Fitting a nanobody to a DUF2188 protein

A phenylalanine in a loop marked the site on this target, a DUF2188 domain-containing protein from Bacteroidaceae. The binder was a nanobody, and each round mutated the best design so far, called the parent. All structures were predicted, and all verdicts on binding were computed from them rather than measured.

Target sequence: MKTYDIYFSDGSSSDNKGFFIRTEEKAIRMAEDMLVKGNSYIEDYAGGTISVVDSEGNTVWSKPIPVQ

Starting nanobody: QVQLQESGGGLVQAGGSLRLSCAASGSGLRIYAMGWYRQAPGKEREFVAAIFSDGATSYADSVKGRFTISRDNAKNTVYLQMNSLKPEDTAVYYCAVQLESDGELKYWGQGTQVTVSS

Numbering ran sequentially along each chain, without an antibody scheme. That phenylalanine, target Phe20, lay against the nanobody's framework residues Tyr37 and Phe47 and all three of its binding loops, CDR1 to CDR3. Nanobody Arg45 and Asp54 formed salt bridges with target Asp15 and Arg22, respectively.

Round 1 changed alanine 33 to leucine in CDR1 and glutamate 104 to lysine in CDR3. The alanine rested on target Phe20, while the glutamate grazed Lys17, Phe19 and Asn39. With these mutations, the nanobody was predicted to bind less tightly. No reliable pose emerged, leaving crowding and charge reversal as possible causes.

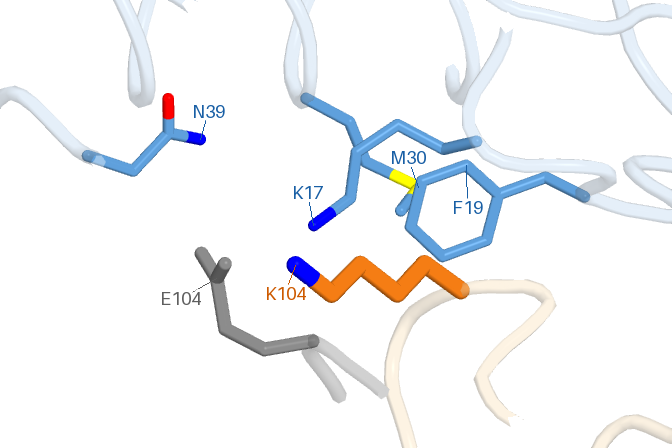
Glutamate 104 (gray) to lysine (orange), overlaid on the parent's pose near target Lys17, Phe19 and Asn39 (blue). The close-ups each come from a single predicted structure, whose polar contacts are dashed; a bond that most other predictions lack is treated as absent in the text.

Round 2 changed glycine 103 to glutamate and lysine 106 to glycine, both in CDR3. Gly103 had no stable contact; Lys106 lay against target Lys17, Gly18 and Phe20 and hydrogen-bonded to Gly18's backbone. The pair was predicted to benefit binding and was kept. Glu103 found no partner and Gly106 only brushed the target, but nanobody Tyr37 and Ala96 now reached target Phe19. Removing a positive charge near target Lys17 may have helped.

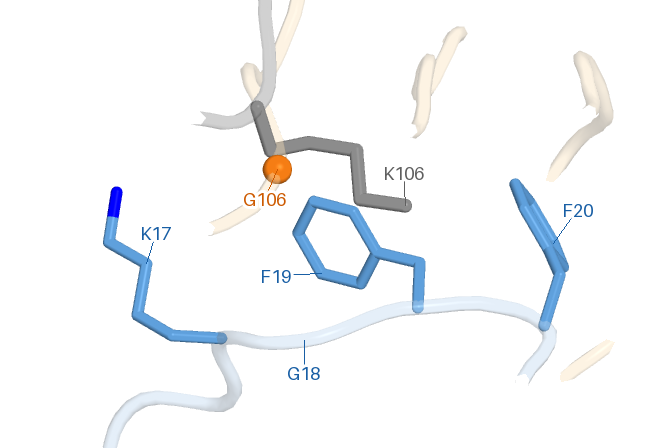
Lysine 106 to glycine, beside target Lys17, Gly18, Phe19 and Phe20.

Round 3 changed alanine 50 to methionine in CDR2 and tyrosine 107 to leucine in CDR3. The alanine touched target Phe20, and the tyrosine skimmed Phe19. Computed binding was weaker. Met50 still met target Phe20, but Leu107 held no contact, and nanobody Ala96 and Gln98 lost interactions with target Phe19, suggesting a poorer fit along that loop.

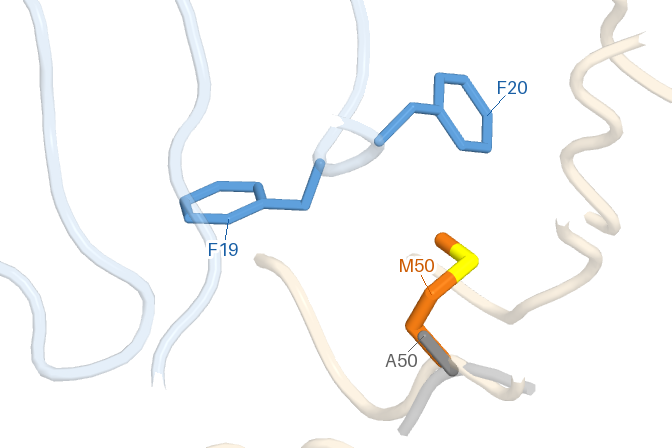
Alanine 50 to methionine, with target Phe19 and Phe20.

Round 4 changed glycine 35 to tyrosine in CDR1 and alanine 50 to leucine. Both originals touched target Phe20, the glycine only faintly. Under these mutations, predicted affinity fell sharply. The complex could not be placed with confidence, plausibly because the larger side chains filled the space the target's ring needed.

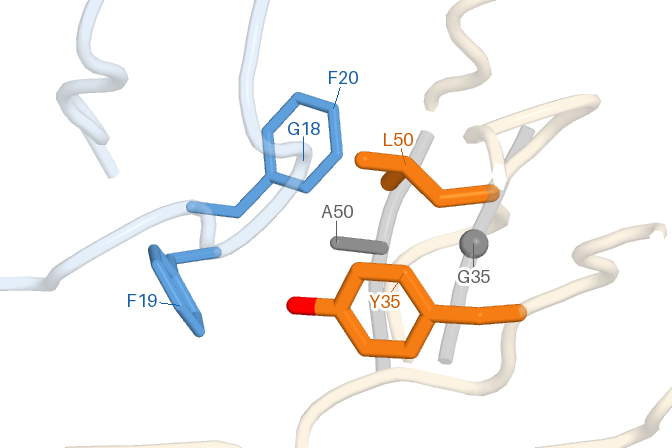
Glycine 35 to tyrosine and alanine 50 to leucine, near target Gly18, Phe19 and Phe20.

Round 5 changed alanine 56 to serine in CDR2 and leucine 105 to isoleucine in CDR3. The alanine grazed target Met1 and Arg22; the leucine leaned on Lys17, Met34 and Tyr41. Once introduced, the pair impaired modelled binding. Ser56 gained a hydrogen bond to target Arg22, but Ile105 lost the leucine's packing, which perhaps outweighed it.

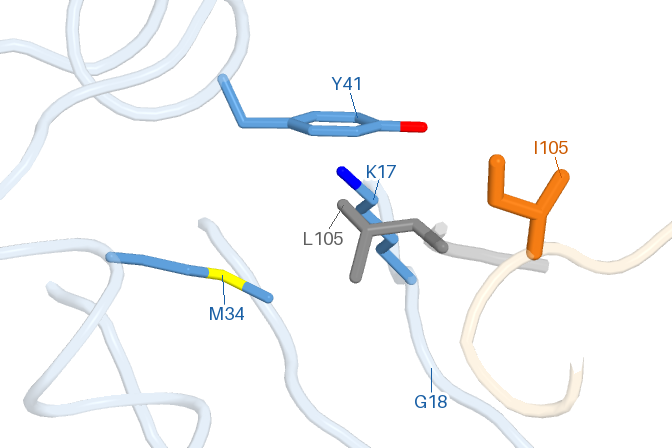
Leucine 105 to isoleucine, with target Lys17, Met34 and Tyr41.

Round 6 changed phenylalanine 52 to alanine in CDR2 and glycine 106 to asparagine. The ring spanned target Met1, Thr3, Phe20 and Arg22, while the glycine skimmed Lys17 through Phe19. With both mutations, the nanobody was expected to bind less tightly. Ala52 kept only target Phe20, Asn106 had no stable partner, and the pose moved, pulling nanobody Tyr37 and Phe47 off Phe20. The missing ring may have braced the interface.

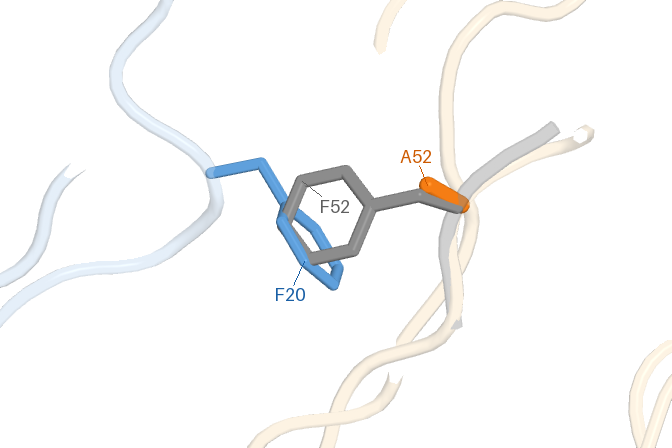
Phenylalanine 52 to alanine beside target Phe20, with the parent overlaid on the new pose.

Round 7 changed alanine 50 to isoleucine and, in CDR3, alanine 96 to phenylalanine. Both alanines touched target Phe20, and Ala96 also met Phe19. The pair was predicted to be detrimental. Phe96 reached target Lys17, Gly18 and Phe20, but the nanobody shifted and its Tyr37 lost packing against target Asp5 and Phe19. The added bulk probably displaced it.

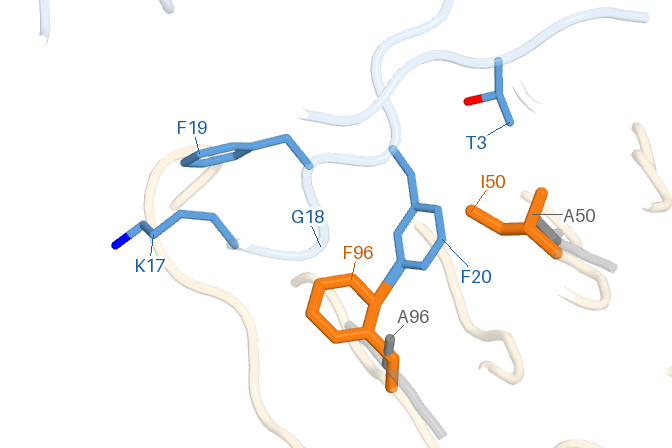
Alanine 96 to phenylalanine and alanine 50 to isoleucine, with target Thr3 and Lys17 through Phe20.

Round 8 changed alanine 33 to valine and, in CDR3, glutamine 98 to leucine. The alanine sat on target Phe20; the glutamine lay against Phe19 and hydrogen-bonded to its backbone. The calculation gave weaker binding. In an altered pose, Val33 kept its contact while Leu98 made only glancing ones. Leucine's side chain cannot hydrogen-bond, a likely part of the cost.

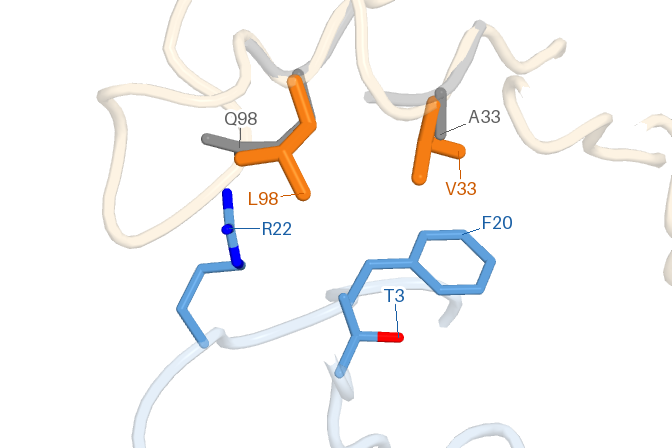
Glutamine 98 to leucine and alanine 33 to valine near target Thr3, Phe20 and Arg22, with the parent overlaid on the new pose.

Round 9 changed glycine 35 to serine and, in CDR2, aspartate 54 to glutamate. The glycine brushed target Phe20, and the aspartate paired with Arg22. Predicted affinity dropped steeply, with no dependable pose. Even a serine may have crowded the ring, or the longer acid may have misaligned the salt bridge.

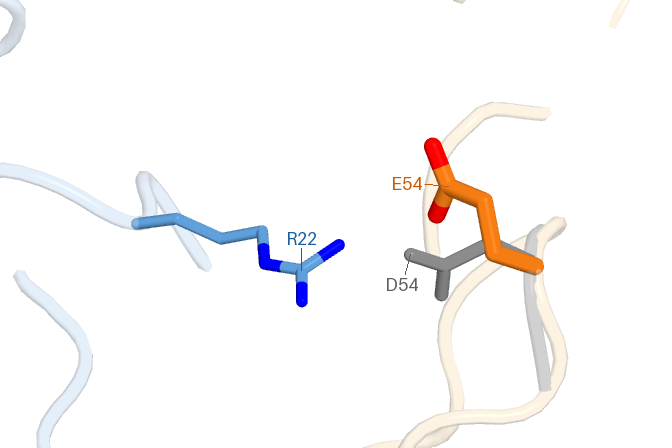
Aspartate 54 to glutamate, overlaid on the parent's pose beside target Arg22.

Round 10 changed phenylalanine 52 to glutamine and glycine 106 to tryptophan. The former covered target Met1, Thr3, Phe20 and Arg22; the latter grazed Lys17 through Phe19. Together they severely impaired modelled binding, and the pose became uncertain. Lost aromatic packing or new bulk in CDR3 could explain it.

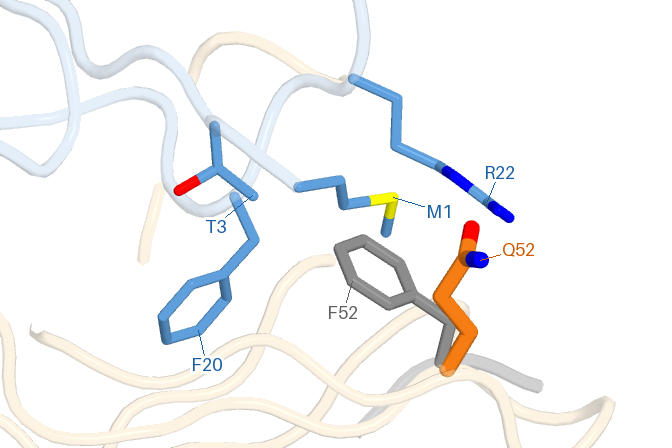
Phenylalanine 52 to glutamine, overlaid on the parent's pose with target Met1, Thr3, Phe20 and Arg22.

Round 11 changed glycine 35 to phenylalanine and tyrosine 107 to tryptophan. The originals lightly touched target Phe20 and Phe19, respectively. With these mutations, the nanobody was predicted to bind far less tightly. No convincing pose formed, as with the earlier replacements of Gly35, hinting that there was no room for a side chain there.

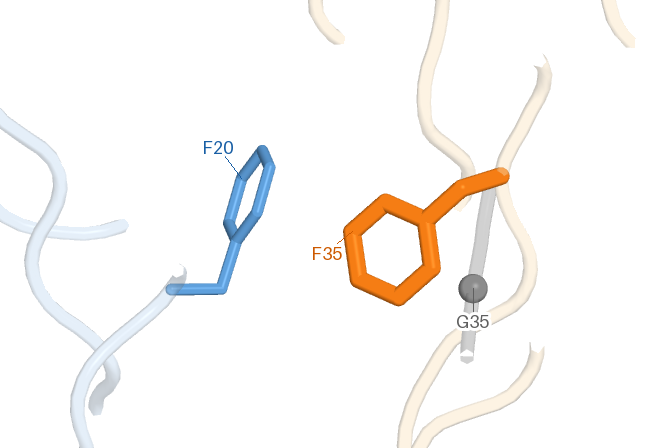
Glycine 35 to phenylalanine, beside target Phe20.

Round 12 changed phenylalanine 52 to serine and glycine 106 to asparagine. Again, the ring lay across target Met1, Thr3, Phe20 and Arg22, and the glycine skirted Lys17 through Phe19. The pair was predicted to be highly detrimental, and no trustworthy pose resulted. Only position 52 differed from round 6, so polar serine seemed to suit this partly nonpolar patch even less than alanine.

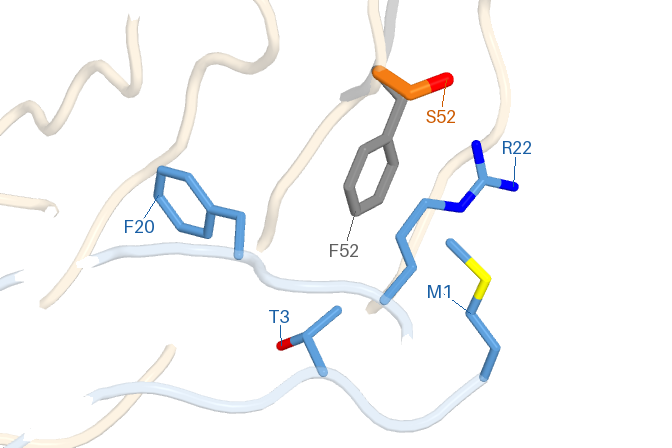
Phenylalanine 52 to serine, overlaid on the parent's pose with target Met1, Thr3, Phe20 and Arg22.

Round 13 changed alanine 96 to arginine and leucine 105 to tyrosine. The alanine touched target Phe19 and Phe20, and the leucine met Lys17, Met34 and Tyr41. Computed binding was much tighter, and this became the parent. Arg96 lay against target Gly18 and Phe20 and hydrogen-bonded to the backbone of Lys17 and Gly18, while Tyr105 made no lasting contact. Arginine's flexible stem and polar tip probably suited a ring flanked by exposed backbone, although neither mutation was tested alone.

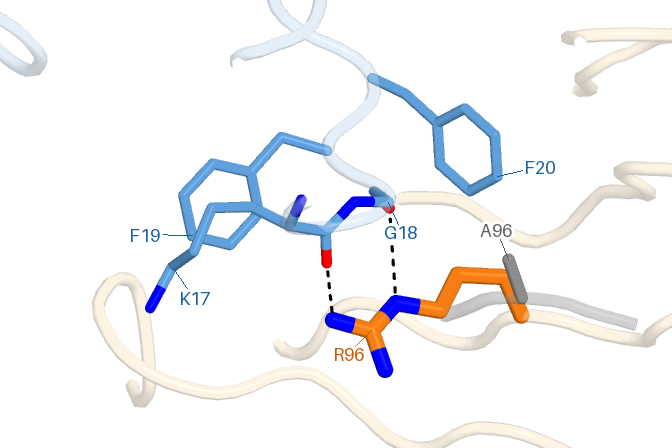
Alanine 96 to arginine, with target Lys17, Gly18, Phe19 and Phe20.

Round 14 changed arginine 96 to alanine and glutamate 104 to tyrosine. The arginine held those backbone bonds, and the glutamate grazed target Lys17 and Phe19. Under this pair, predicted affinity went down. Tyr104 gained hydrogen bonds to target Lys17 and Asp33 and touched Met30, but Ala96 retained only Phe20. A loss despite those gains strengthened the case for arginine.

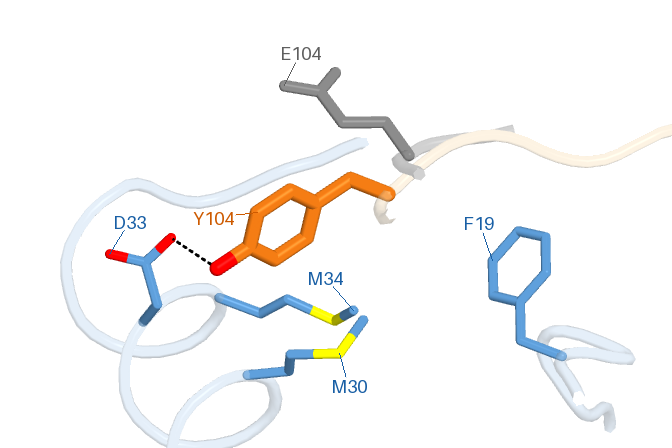
Glutamate 104 to tyrosine, with target Phe19, Met30, Asp33 and Met34.

Round 15 changed aspartate 54 to tryptophan and tyrosine 105 to tryptophan. The aspartate bridged to target Arg22, while the tyrosine had no regular partner. Once introduced, the mutations greatly impaired modelled binding. The pose was unresolved, possibly because tryptophan could not replace the charge pairing.

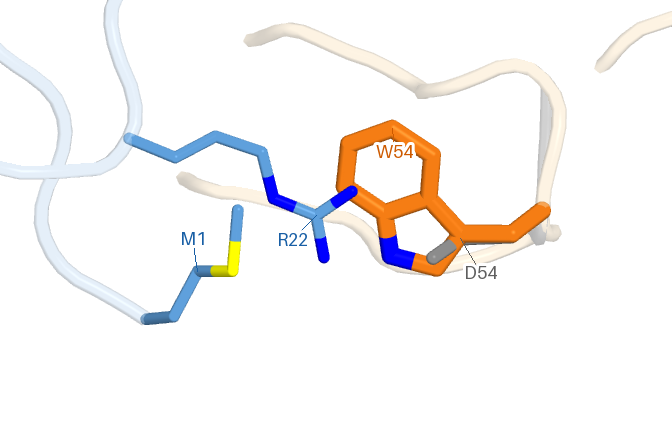
Aspartate 54 to tryptophan, overlaid on the parent's pose near target Met1 and Arg22.

Round 16 changed threonine 57 to isoleucine in CDR2 and glutamate 103 to methionine. The threonine shared a backbone hydrogen bond with target Met1, and the glutamate brushed Phe19, Lys26 and Met30. With these mutations, the nanobody was predicted to bind more tightly, and both were kept. The new residues touched the target only lightly, though nanobody Glu104 settled against target Phe19. The contacts did not clearly explain the gain.

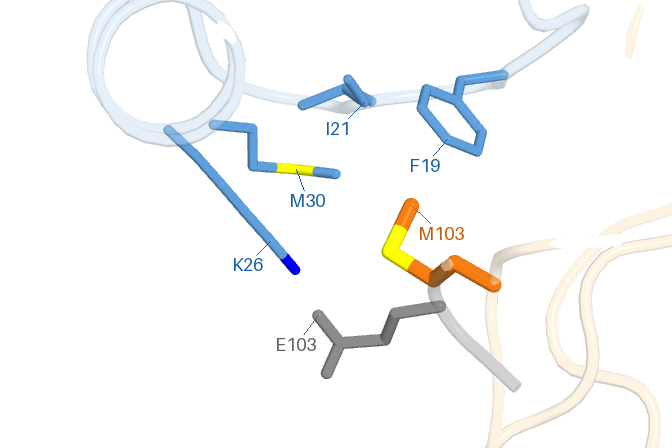
Glutamate 103 to methionine, with target Phe19, Ile21, Lys26 and Met30.

Round 17 changed alanine 50 to valine and phenylalanine 52 to isoleucine. Both originals met target Phe20, with the ring also covering Met1, Thr3 and Arg22. Relative to the parent, the pair was expected to be strongly detrimental. No credible pose appeared; two branched side chains may have fitted poorly where a methyl group and a flat ring had been.

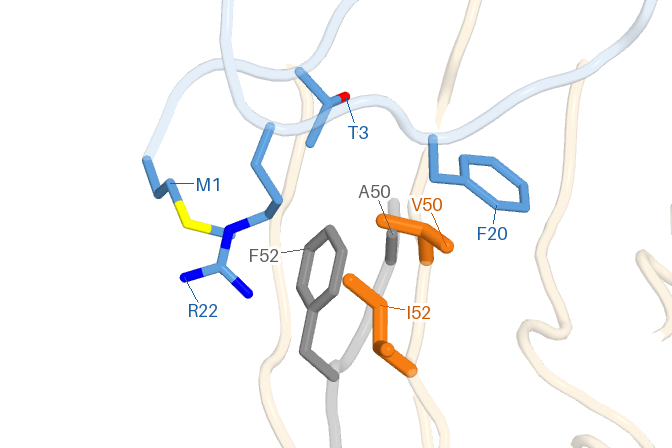
Phenylalanine 52 to isoleucine and alanine 50 to valine, overlaid on the parent's pose with target Met1, Thr3, Phe20 and Arg22.

Round 18 changed tyrosine 32 to tryptophan in CDR1 and glutamate 104 to glutamine. The tyrosine skimmed target Phe20 and Arg22; the glutamate now formed a salt bridge with Lys17 and rested on Phe19. Computed binding was weaker. Trp32 leaned on target Arg22, but neutral Gln104 only grazed Phe19, so the lost salt bridge was a plausible cause.

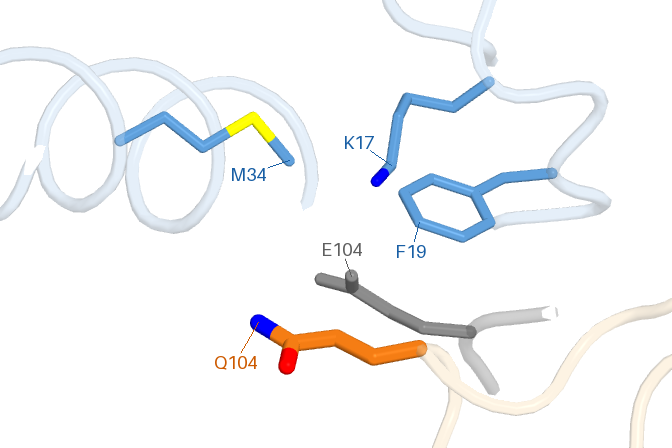
Glutamate 104 to glutamine, with target Lys17, Phe19 and Met34.

The best design came from round 16 and was predicted to bind far better than the start. It carried threonine 57 to isoleucine, alanine 96 to arginine, glycine 103 to methionine, leucine 105 to tyrosine and lysine 106 to glycine.

Final nanobody: QVQLQESGGGLVQAGGSLRLSCAASGSGLRIYAMGWYRQAPGKEREFVAAIFSDGAISYADSVKGRFTISRDNAKNTVYLQMNSLKPEDTAVYYCRVQLESDMEYGYWGQGTQVTVSS

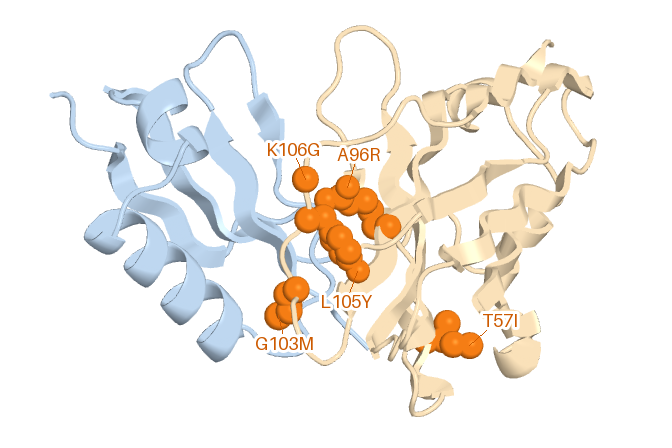
The final complex, with the target pale blue, the nanobody pale orange and side chains that differ from the start as orange spheres.

Because mutations came in pairs, preferences at single positions remained inferences. The predictions favored a roomy pocket for target Phe20, built from the nanobody's small Ala33, Gly35 and Ala50 and aromatic Tyr37, Phe47 and Phe52. Beside it, they favored long polar side chains, Arg96 and Gln98, that could both pack against the target's loop and hydrogen-bond to its backbone. At the rim, they favored complementary charges, with nanobody Arg45, Asp54 and Glu104 facing target Asp15, Arg22 and Lys17, along with glycine at nanobody position 106. They argued against enlarging the small pocket residues, replacing the ring at position 52, or giving up those hydrogen bonds and salt bridges for extra bulk.